# Substitutions in a Minibinder Against a Bacterial Nitroreductase-Domain Protein

The target is a nitroreductase domain-containing protein from bacteria, and the binder is a three-helix miniprotein of 63 residues.

Target sequence: MSIDFSLRDPLPGVVEQLSHRWSPRAFTETSLAPEVLARIIDAARFAPSCFNAQPWRFYTSNDSNFADYLALLVDANQLWAKEAAVIGFLVAKKNFEHNGKPNAHSGFDSGAAWMSMVLQAQHEGLHCHGMAGIHKDAANAFFALDNNSDELIMAFALGKLGNTADLPEALRSKEVPSPRKPLQEIWVQK

Starting binder sequence: ELTPPQEKVIRQMRRVPEAQREQVLQEFLASSKNIGGNPDEVLDEYARFIKRKVDAALAAKAQ

The target's site combines loop residues (Glu29, Thr30, Ser31, Asp63, Ser64, Ala84), helical residues (Phe66, Ala67, Leu70, Asp75, Gln78, Leu79, Lys82, Glu83) and Ala85 on a strand.

All structures and effects here come from comparing computer predictions, with nothing measured. Each mutant is made from, and compared with, the current lead, initially the starting binder.

## 1. Positions 14 and 17

The first mutant changes arginine 14 to tyrosine and proline 17 to leucine. Arg14, on helix 1, forms a salt bridge with the target's Asp63, packs against Asp63, Phe66 and Ala85, and hydrogen-bonds to the backbone of Ala67, Ala84 and Ala85. Pro17, in the following loop, rests on target Ala67.

For this pair, predicted binding is much lower. No reliable pose emerges, and the two effects cannot be separated.

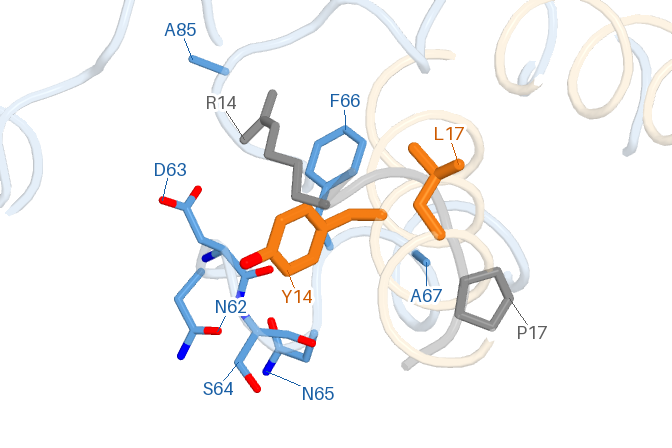
Arginine 14 to tyrosine and proline 17 to leucine, overlaid on the earlier pose, with old side chains gray, new ones orange, and target residues including Asp63, Phe66 and Ala67 blue. Only one of the repeated predictions is pictured each time, with dashes for its possible hydrogen bonds; the text follows the consensus of the predictions, so the two can differ.

## 2. Positions 18 and 55

Next come glutamate 18 to glutamine on helix 2 and aspartate 55 to glutamate on helix 3. Glu18 grazes the target's Ser64, while Asp55 pairs with target Lys82, close to the like-charged Glu83.

The computed effect is unfavorable. The model cannot place this mutant with confidence, so contacts offer no explanation.

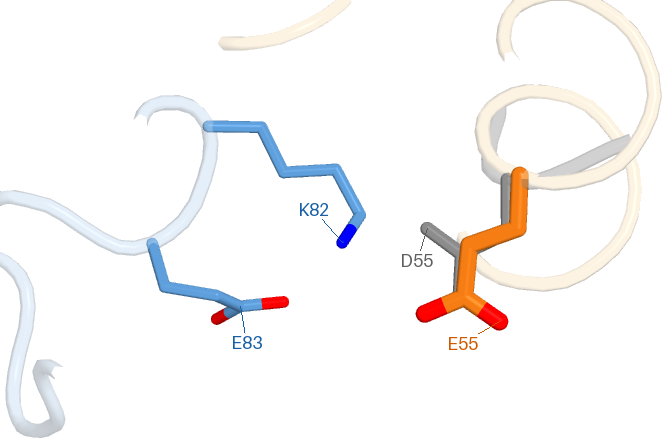
Aspartate 55 to glutamate, beside target Lys82 and Glu83.

## 3. Position 11

This mutant changes only arginine 11 to phenylalanine. On helix 1, Arg11 lies against the target's Glu29 and Thr30.

Per the model, binding moves upward, and the mutant becomes the current lead. Phe11 keeps both contacts and adds target Ser31, while the binder's Arg21 gains a hydrogen bond to the backbone of target Asp63. The arginine makes no salt bridge here, so a flat ring probably covers this loop better than a flexible, charged chain.

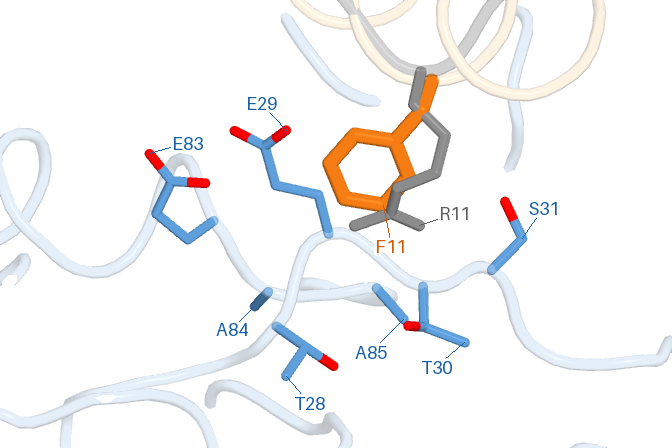
Arginine 11 to phenylalanine, with target residues including Glu29, Thr30 and Ser31.

## 4. Positions 15 and 58

The substitutions are arginine 15 to leucine and leucine 58 to isoleucine. Arg15, on helix 1, forms salt bridges with the target's Glu29 and Glu83, contacts Phe66 and hydrogen-bonds to the Lys82 backbone. Leu58, on helix 3, sits against target Gln78 and Lys82.

For this mutant, expected binding is far lower. Leu15 touches target Phe66 and Lys82 but makes none of the polar contacts. Ile58 keeps its partners and adds target Leu79. Leaving two acidic side chains without this positive partner is the likelier cause, though neither substitution is tested alone.

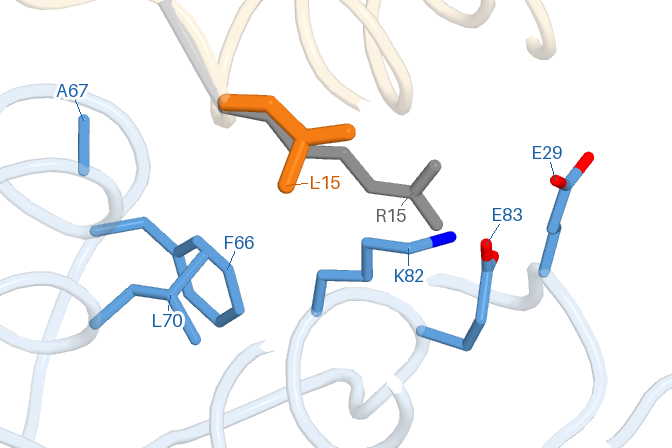
Arginine 15 to leucine, with target residues including Glu29, Phe66, Lys82 and Glu83.

## 5. Positions 15, 38 and 61

Here arginine 15 to lysine accompanies asparagine 38 to serine and lysine 61 to arginine. Arg15 bridges the target's Glu29 and Glu83, and Asn38, in a binder loop, has no lasting target contact. Lys61, on helix 3, packs and pairs with target Asp75 and hydrogen-bonds to Gln78.

The predicted effect is favorable, and all three pass into the current lead. Lys15 retains both salt bridges. Arg61 retains the polar contacts but loses the packing, and the binder's Phe11 trades target Ser31 for Glu83. Lysine may fit better between the two glutamates, but the gain belongs to the set.

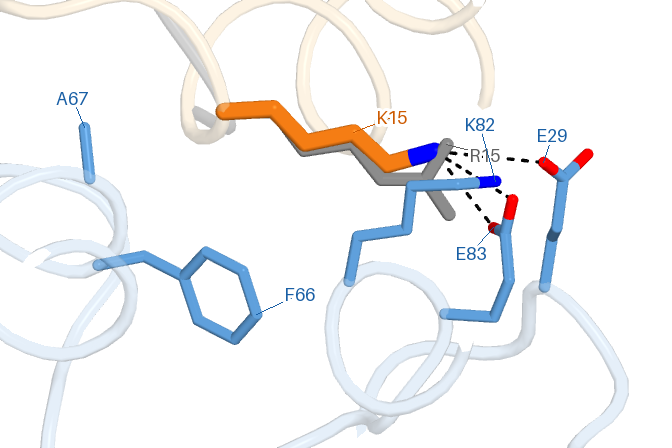
Arginine 15 to lysine, with target residues including Glu29, Phe66 and Glu83.

## 6. Positions 10 and 61

This mutant changes isoleucine 10 to arginine and returns arginine 61 to lysine. Ile10, on helix 1, leans on the target's Asp63, while Arg61 engages target Asp75 and Gln78.

Modelled binding moves upward, making this the current lead. Arg10 keeps the contact with Asp63 and adds a salt bridge, and Lys61 recovers its packing on Asp75. The binder's Glu18 and Arg21 also gain hydrogen bonds, to target Ser64 and the Asp63 backbone respectively. A positive charge beside an aspartate plausibly helps, although its share is not isolated.

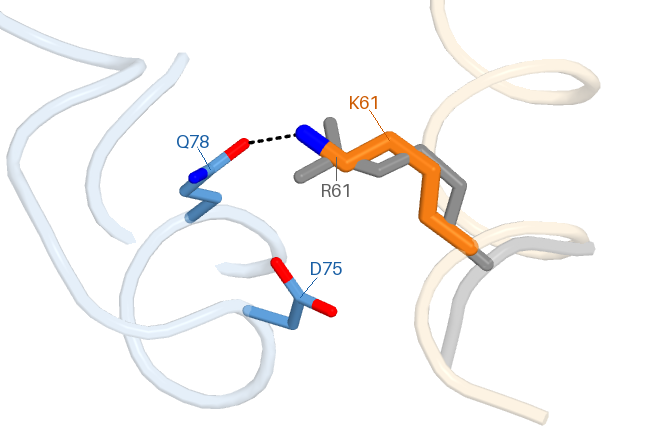
Arginine 61 to lysine, beside target Asp75 and Gln78.

## 7. Position 14

The substitution is arginine 14 to tryptophan. In the current lead, Arg14 nestles against the target's Asp63, Phe66 and Ala85 and hydrogen-bonds to the backbone of Ala84 and Ala85.

For tryptophan, predicted binding is much lower. Trp14 lies against target Ser31 and Asp63 and keeps the main-chain bond to Ala67, but loses Phe66, Ala84 and Ala85. Binder residues 10, 11 and 15 also lose packing. The rigid ring apparently cannot reach the backbone groups that arginine's slender chain does.

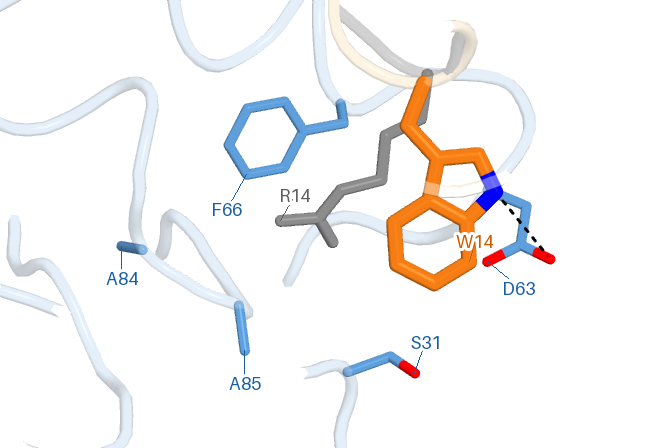
Arginine 14 to tryptophan, with target Ser31, Asp63, Phe66, Ala84 and Ala85.

## 8. Positions 18 and 35

This mutant combines glutamate 18 to glutamine with isoleucine 35 to valine. Glu18 hydrogen-bonds to the target's Ser64, whereas Ile35, in a binder loop, has no regular target partner.

The computation shows essentially no effect, and the current lead stays. Gln18 only brushes Ser64, and the binder's Arg21 loses its bond to that residue's backbone. These bonds seem to contribute little, perhaps because water readily replaces them.

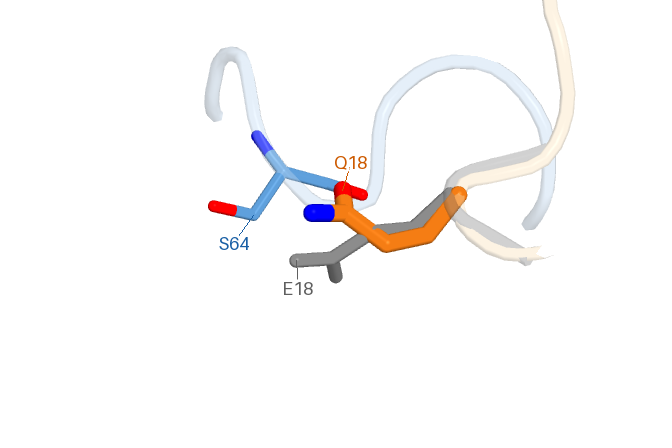
Glutamate 18 to glutamine, beside target Ser64.

## 9. Position 14

Now consider arginine 14 to serine. The arginine reaches along the target's Asp63 and Phe66 to the backbone of Ala84 and Ala85.

Per the model, binding moves sharply downward. Ser14 keeps only the Asp63 contact and the main-chain bond to target Ala67. Serine can form hydrogen bonds, but is presumably too short to make the ones arginine does.

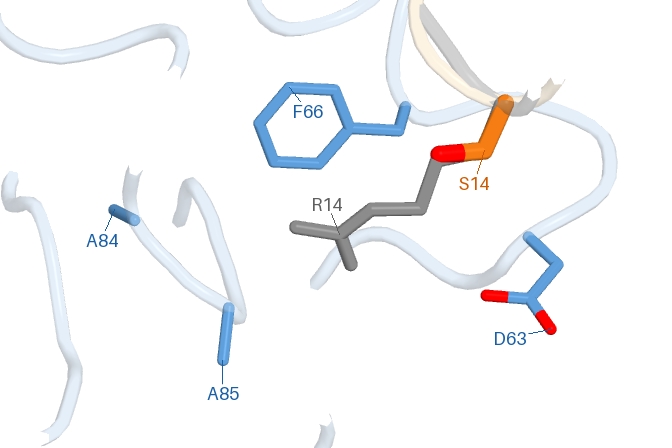
Arginine 14 to serine, with target Asp63, Phe66, Ala84 and Ala85.

## 10. Positions 11 and 51

The substitutions are phenylalanine 11 to leucine and lysine 51 to asparagine. Phe11 covers the target's Glu29, Thr30 and Glu83, and Lys51, on helix 3, forms salt bridges with both glutamates.

For this pair, computed binding is far lower. Leu11 touches target Glu29, Thr30 and Ser31 but leaves Glu83, and Asn51 holds no stable contact. Losing the ring, the charge or both could account for the drop.

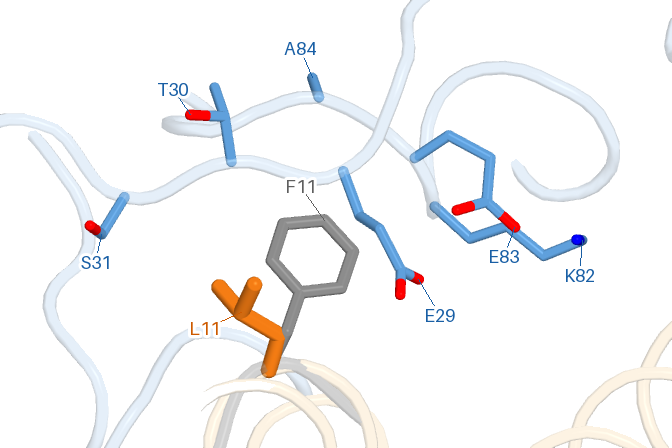
Phenylalanine 11 to leucine, with target residues including Glu29, Thr30, Ser31 and Glu83.

## 11. Position 14

This mutant changes arginine 14 to leucine, replacing the side chain that contacts the target's Asp63, Phe66, Ala84 and Ala85.

The predicted effect is strongly unfavorable. Like serine, Leu14 retains only target Asp63 and the main-chain bond to Ala67. Aromatic, small polar and aliphatic replacements all fare poorly, suggesting that this position needs both length and a tip that donates hydrogen bonds.

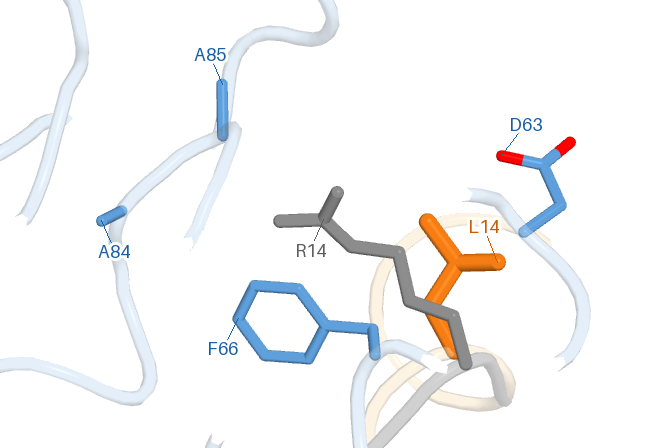
Arginine 14 to leucine, with target Asp63, Phe66, Ala84 and Ala85.

## 12. Position 11

The substitution is phenylalanine 11 to glutamate. The ring rests on the target's Glu29, Thr30 and Glu83.

Modelled binding moves steeply downward, and no dependable pose is found. A reasonable inference is that glutamate gives up the ring's packing while bringing a negative charge near two others.

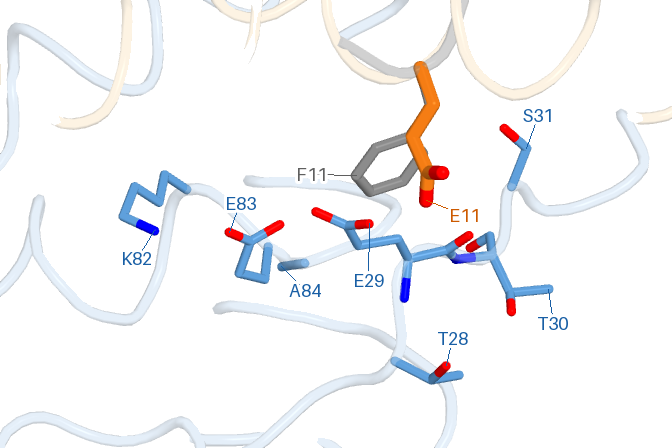
Phenylalanine 11 to glutamate, overlaid on the earlier pose near target Glu29, Thr30 and Glu83.

## 13. Positions 11 and 14

This mutant joins phenylalanine 11 to glutamate with arginine 14 to serine. Phe11 contacts the target's Glu29, Thr30 and Glu83, and Arg14 spans from target Asp63 to Ala85.

For the combination, expected binding is much lower, and the binder's placement is uncertain. Each substitution is costly alone, and nothing suggests that one offsets the other.

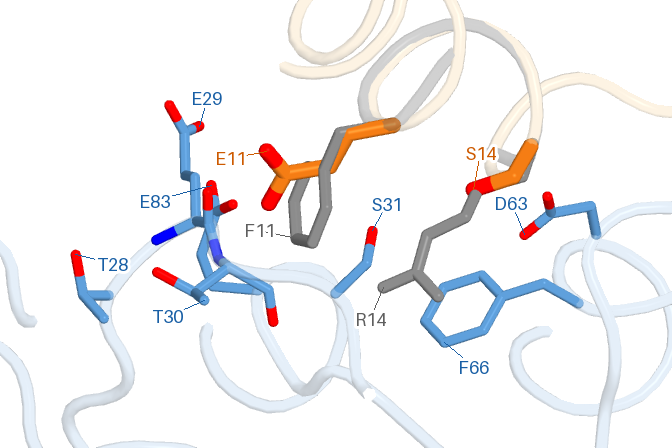
Arginine 14 to serine and phenylalanine 11 to glutamate, overlaid on the earlier pose near target Glu29, Asp63, Phe66 and Glu83.

## 14. Position 12

Here the change is glutamine 12 to histidine. Gln12, on helix 1, hydrogen-bonds to the target's Glu29.

The computed effect is strongly unfavorable. His12 touches Glu29 without that bond, and the binder's Lys15 loses its salt bridge to the same residue. Binder Arg10 and Glu18 lose contacts too. The stiffer ring may disturb the polar network around Glu29.

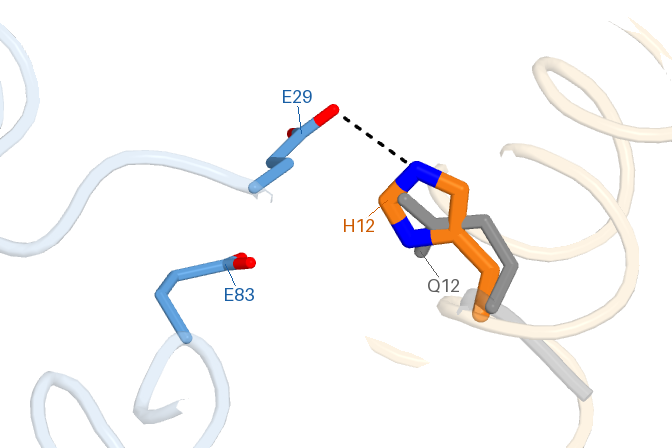
Glutamine 12 to histidine, beside target Glu29 and Glu83.

## 15. Positions 26, 42 and 46

This mutant carries glutamine 26 to alanine on helix 2, with valine 42 to isoleucine and tyrosine 46 to phenylalanine on helix 3. None of the original residues contacts the target consistently.

Per the model, binding moves neither up nor down, and the current lead stands. The new residues also stay off the interface, and the fold appears to accommodate them.

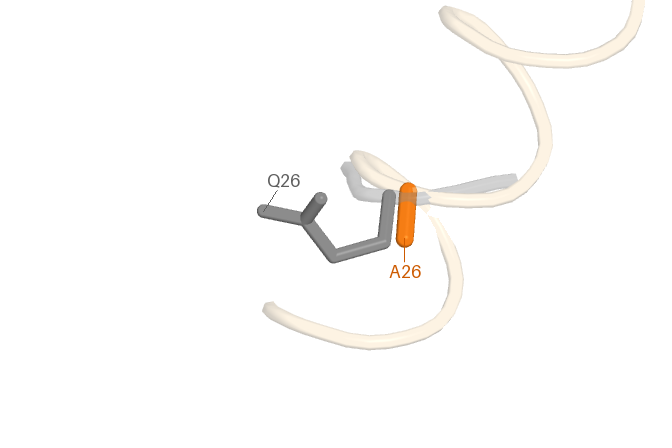
Glutamine 26 to alanine, with no target residue near enough to draw.

## 16. Positions 10 and 61

The substitutions are arginine 10 to phenylalanine and lysine 61 to arginine. Arg10 pairs with the target's Asp63, and Lys61 engages target Asp75 and Gln78.

For this pair, predicted binding is lower. Phe10 finds no lasting contact, and Arg61 keeps its polar bonds but loses packing. Since Arg61 also occurs in the favorable mutant 5, the lost Asp63 salt bridge is the more likely cause, though the two changes are not separated.

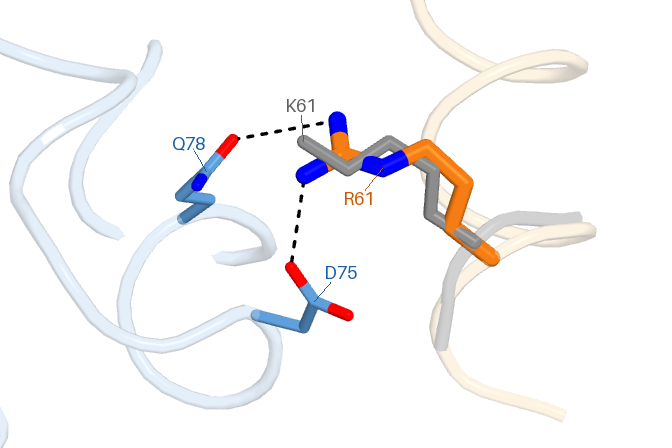
Lysine 61 to arginine, beside target Asp75 and Gln78.

## 17. Position 59

This mutant changes alanine 59 to methionine. On helix 3, Ala59 makes glancing contact with the target's Leu79.

The prediction shows no appreciable effect, so the substitution is not kept. Met59 still only skims Leu79, so its extra length probably buries little more surface.

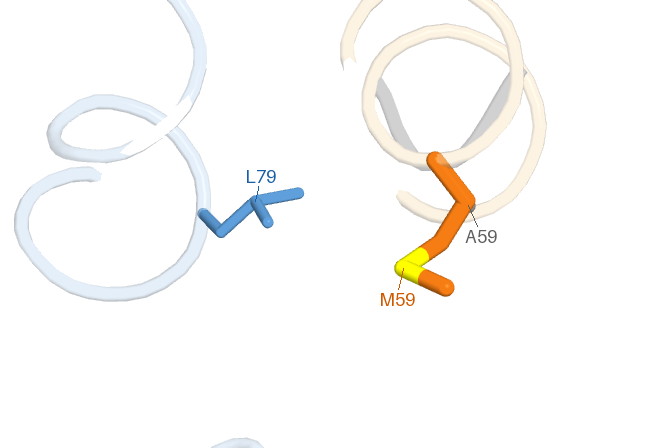
Alanine 59 to methionine, beside target Leu79.

## 18. Positions 18 and 62

Here glutamate 18 to leucine accompanies alanine 62 to leucine. Glu18 hydrogen-bonds to the target's Ser64, and Ala62, at the end of helix 3, rests on target Leu79.

Modelled binding stays about level, and the current lead is unchanged. Leu18 hardly reaches Ser64, while Leu62 adds target Asp75 to its Leu79 contact. Both may be neutral, or small effects may cancel.

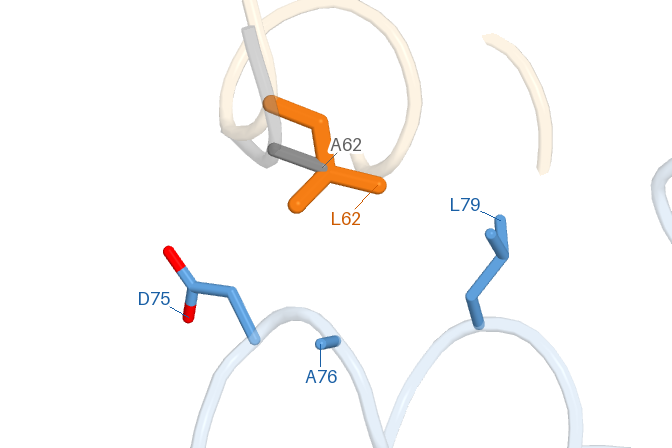
Alanine 62 to leucine, with target Asp75, Ala76 and Leu79.

## What this target wants from a binder

The best design is mutant 6, with a confidently modelled interface and predicted binding far above that of the starting binder. It carries isoleucine 10 to arginine, arginine 11 to phenylalanine, arginine 15 to lysine and asparagine 38 to serine.

Final binder sequence: ELTPPQEKVRFQMRKVPEAQREQVLQEFLASSKNIGGSPDEVLDEYARFIKRKVDAALAAKAQ

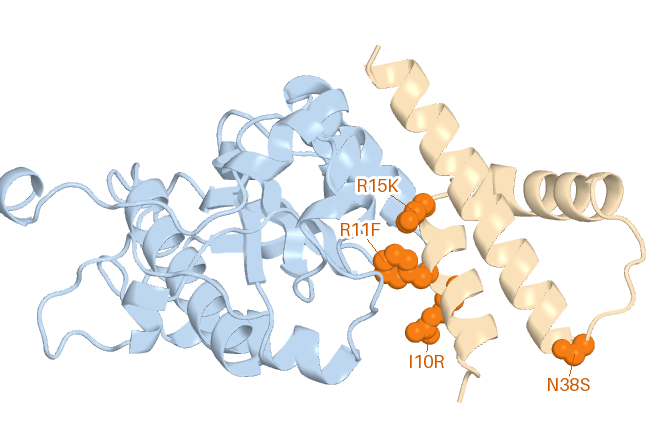
The whole final complex, with the target pale blue, the binder pale orange, and side chains that differ from the start as orange spheres.

The predictions favor an interface carried by the binder's helix 1. Single substitutions give the clearest evidence: arginine at 14 to reach the backbone of target Ala84 and Ala85, phenylalanine at 11 to cover target Glu29, Thr30 and Glu83, and glutamine at 12 to hydrogen-bond with Glu29.

They also favor positive side chains facing the target's acids, although this evidence comes from combined substitutions. Binder Arg10 meets target Asp63, and binder Lys15 and Lys51 share target Glu29 and Glu83. Further along helix 3, Asp55 and Leu58 meet target Lys82, and Lys61 pairs with target Asp75, but their separate contributions are unresolved.

The models argue against replacing Arg14, placing an acid at 11 or histidine at 12, and probably against removing the charges at 10, 15 or 51. Binder positions 18, 26, 35, 42, 46, 59 and 62 appear more tolerant, but extra hydrophobic bulk near target Leu79 brings no evident gain in predicted binding.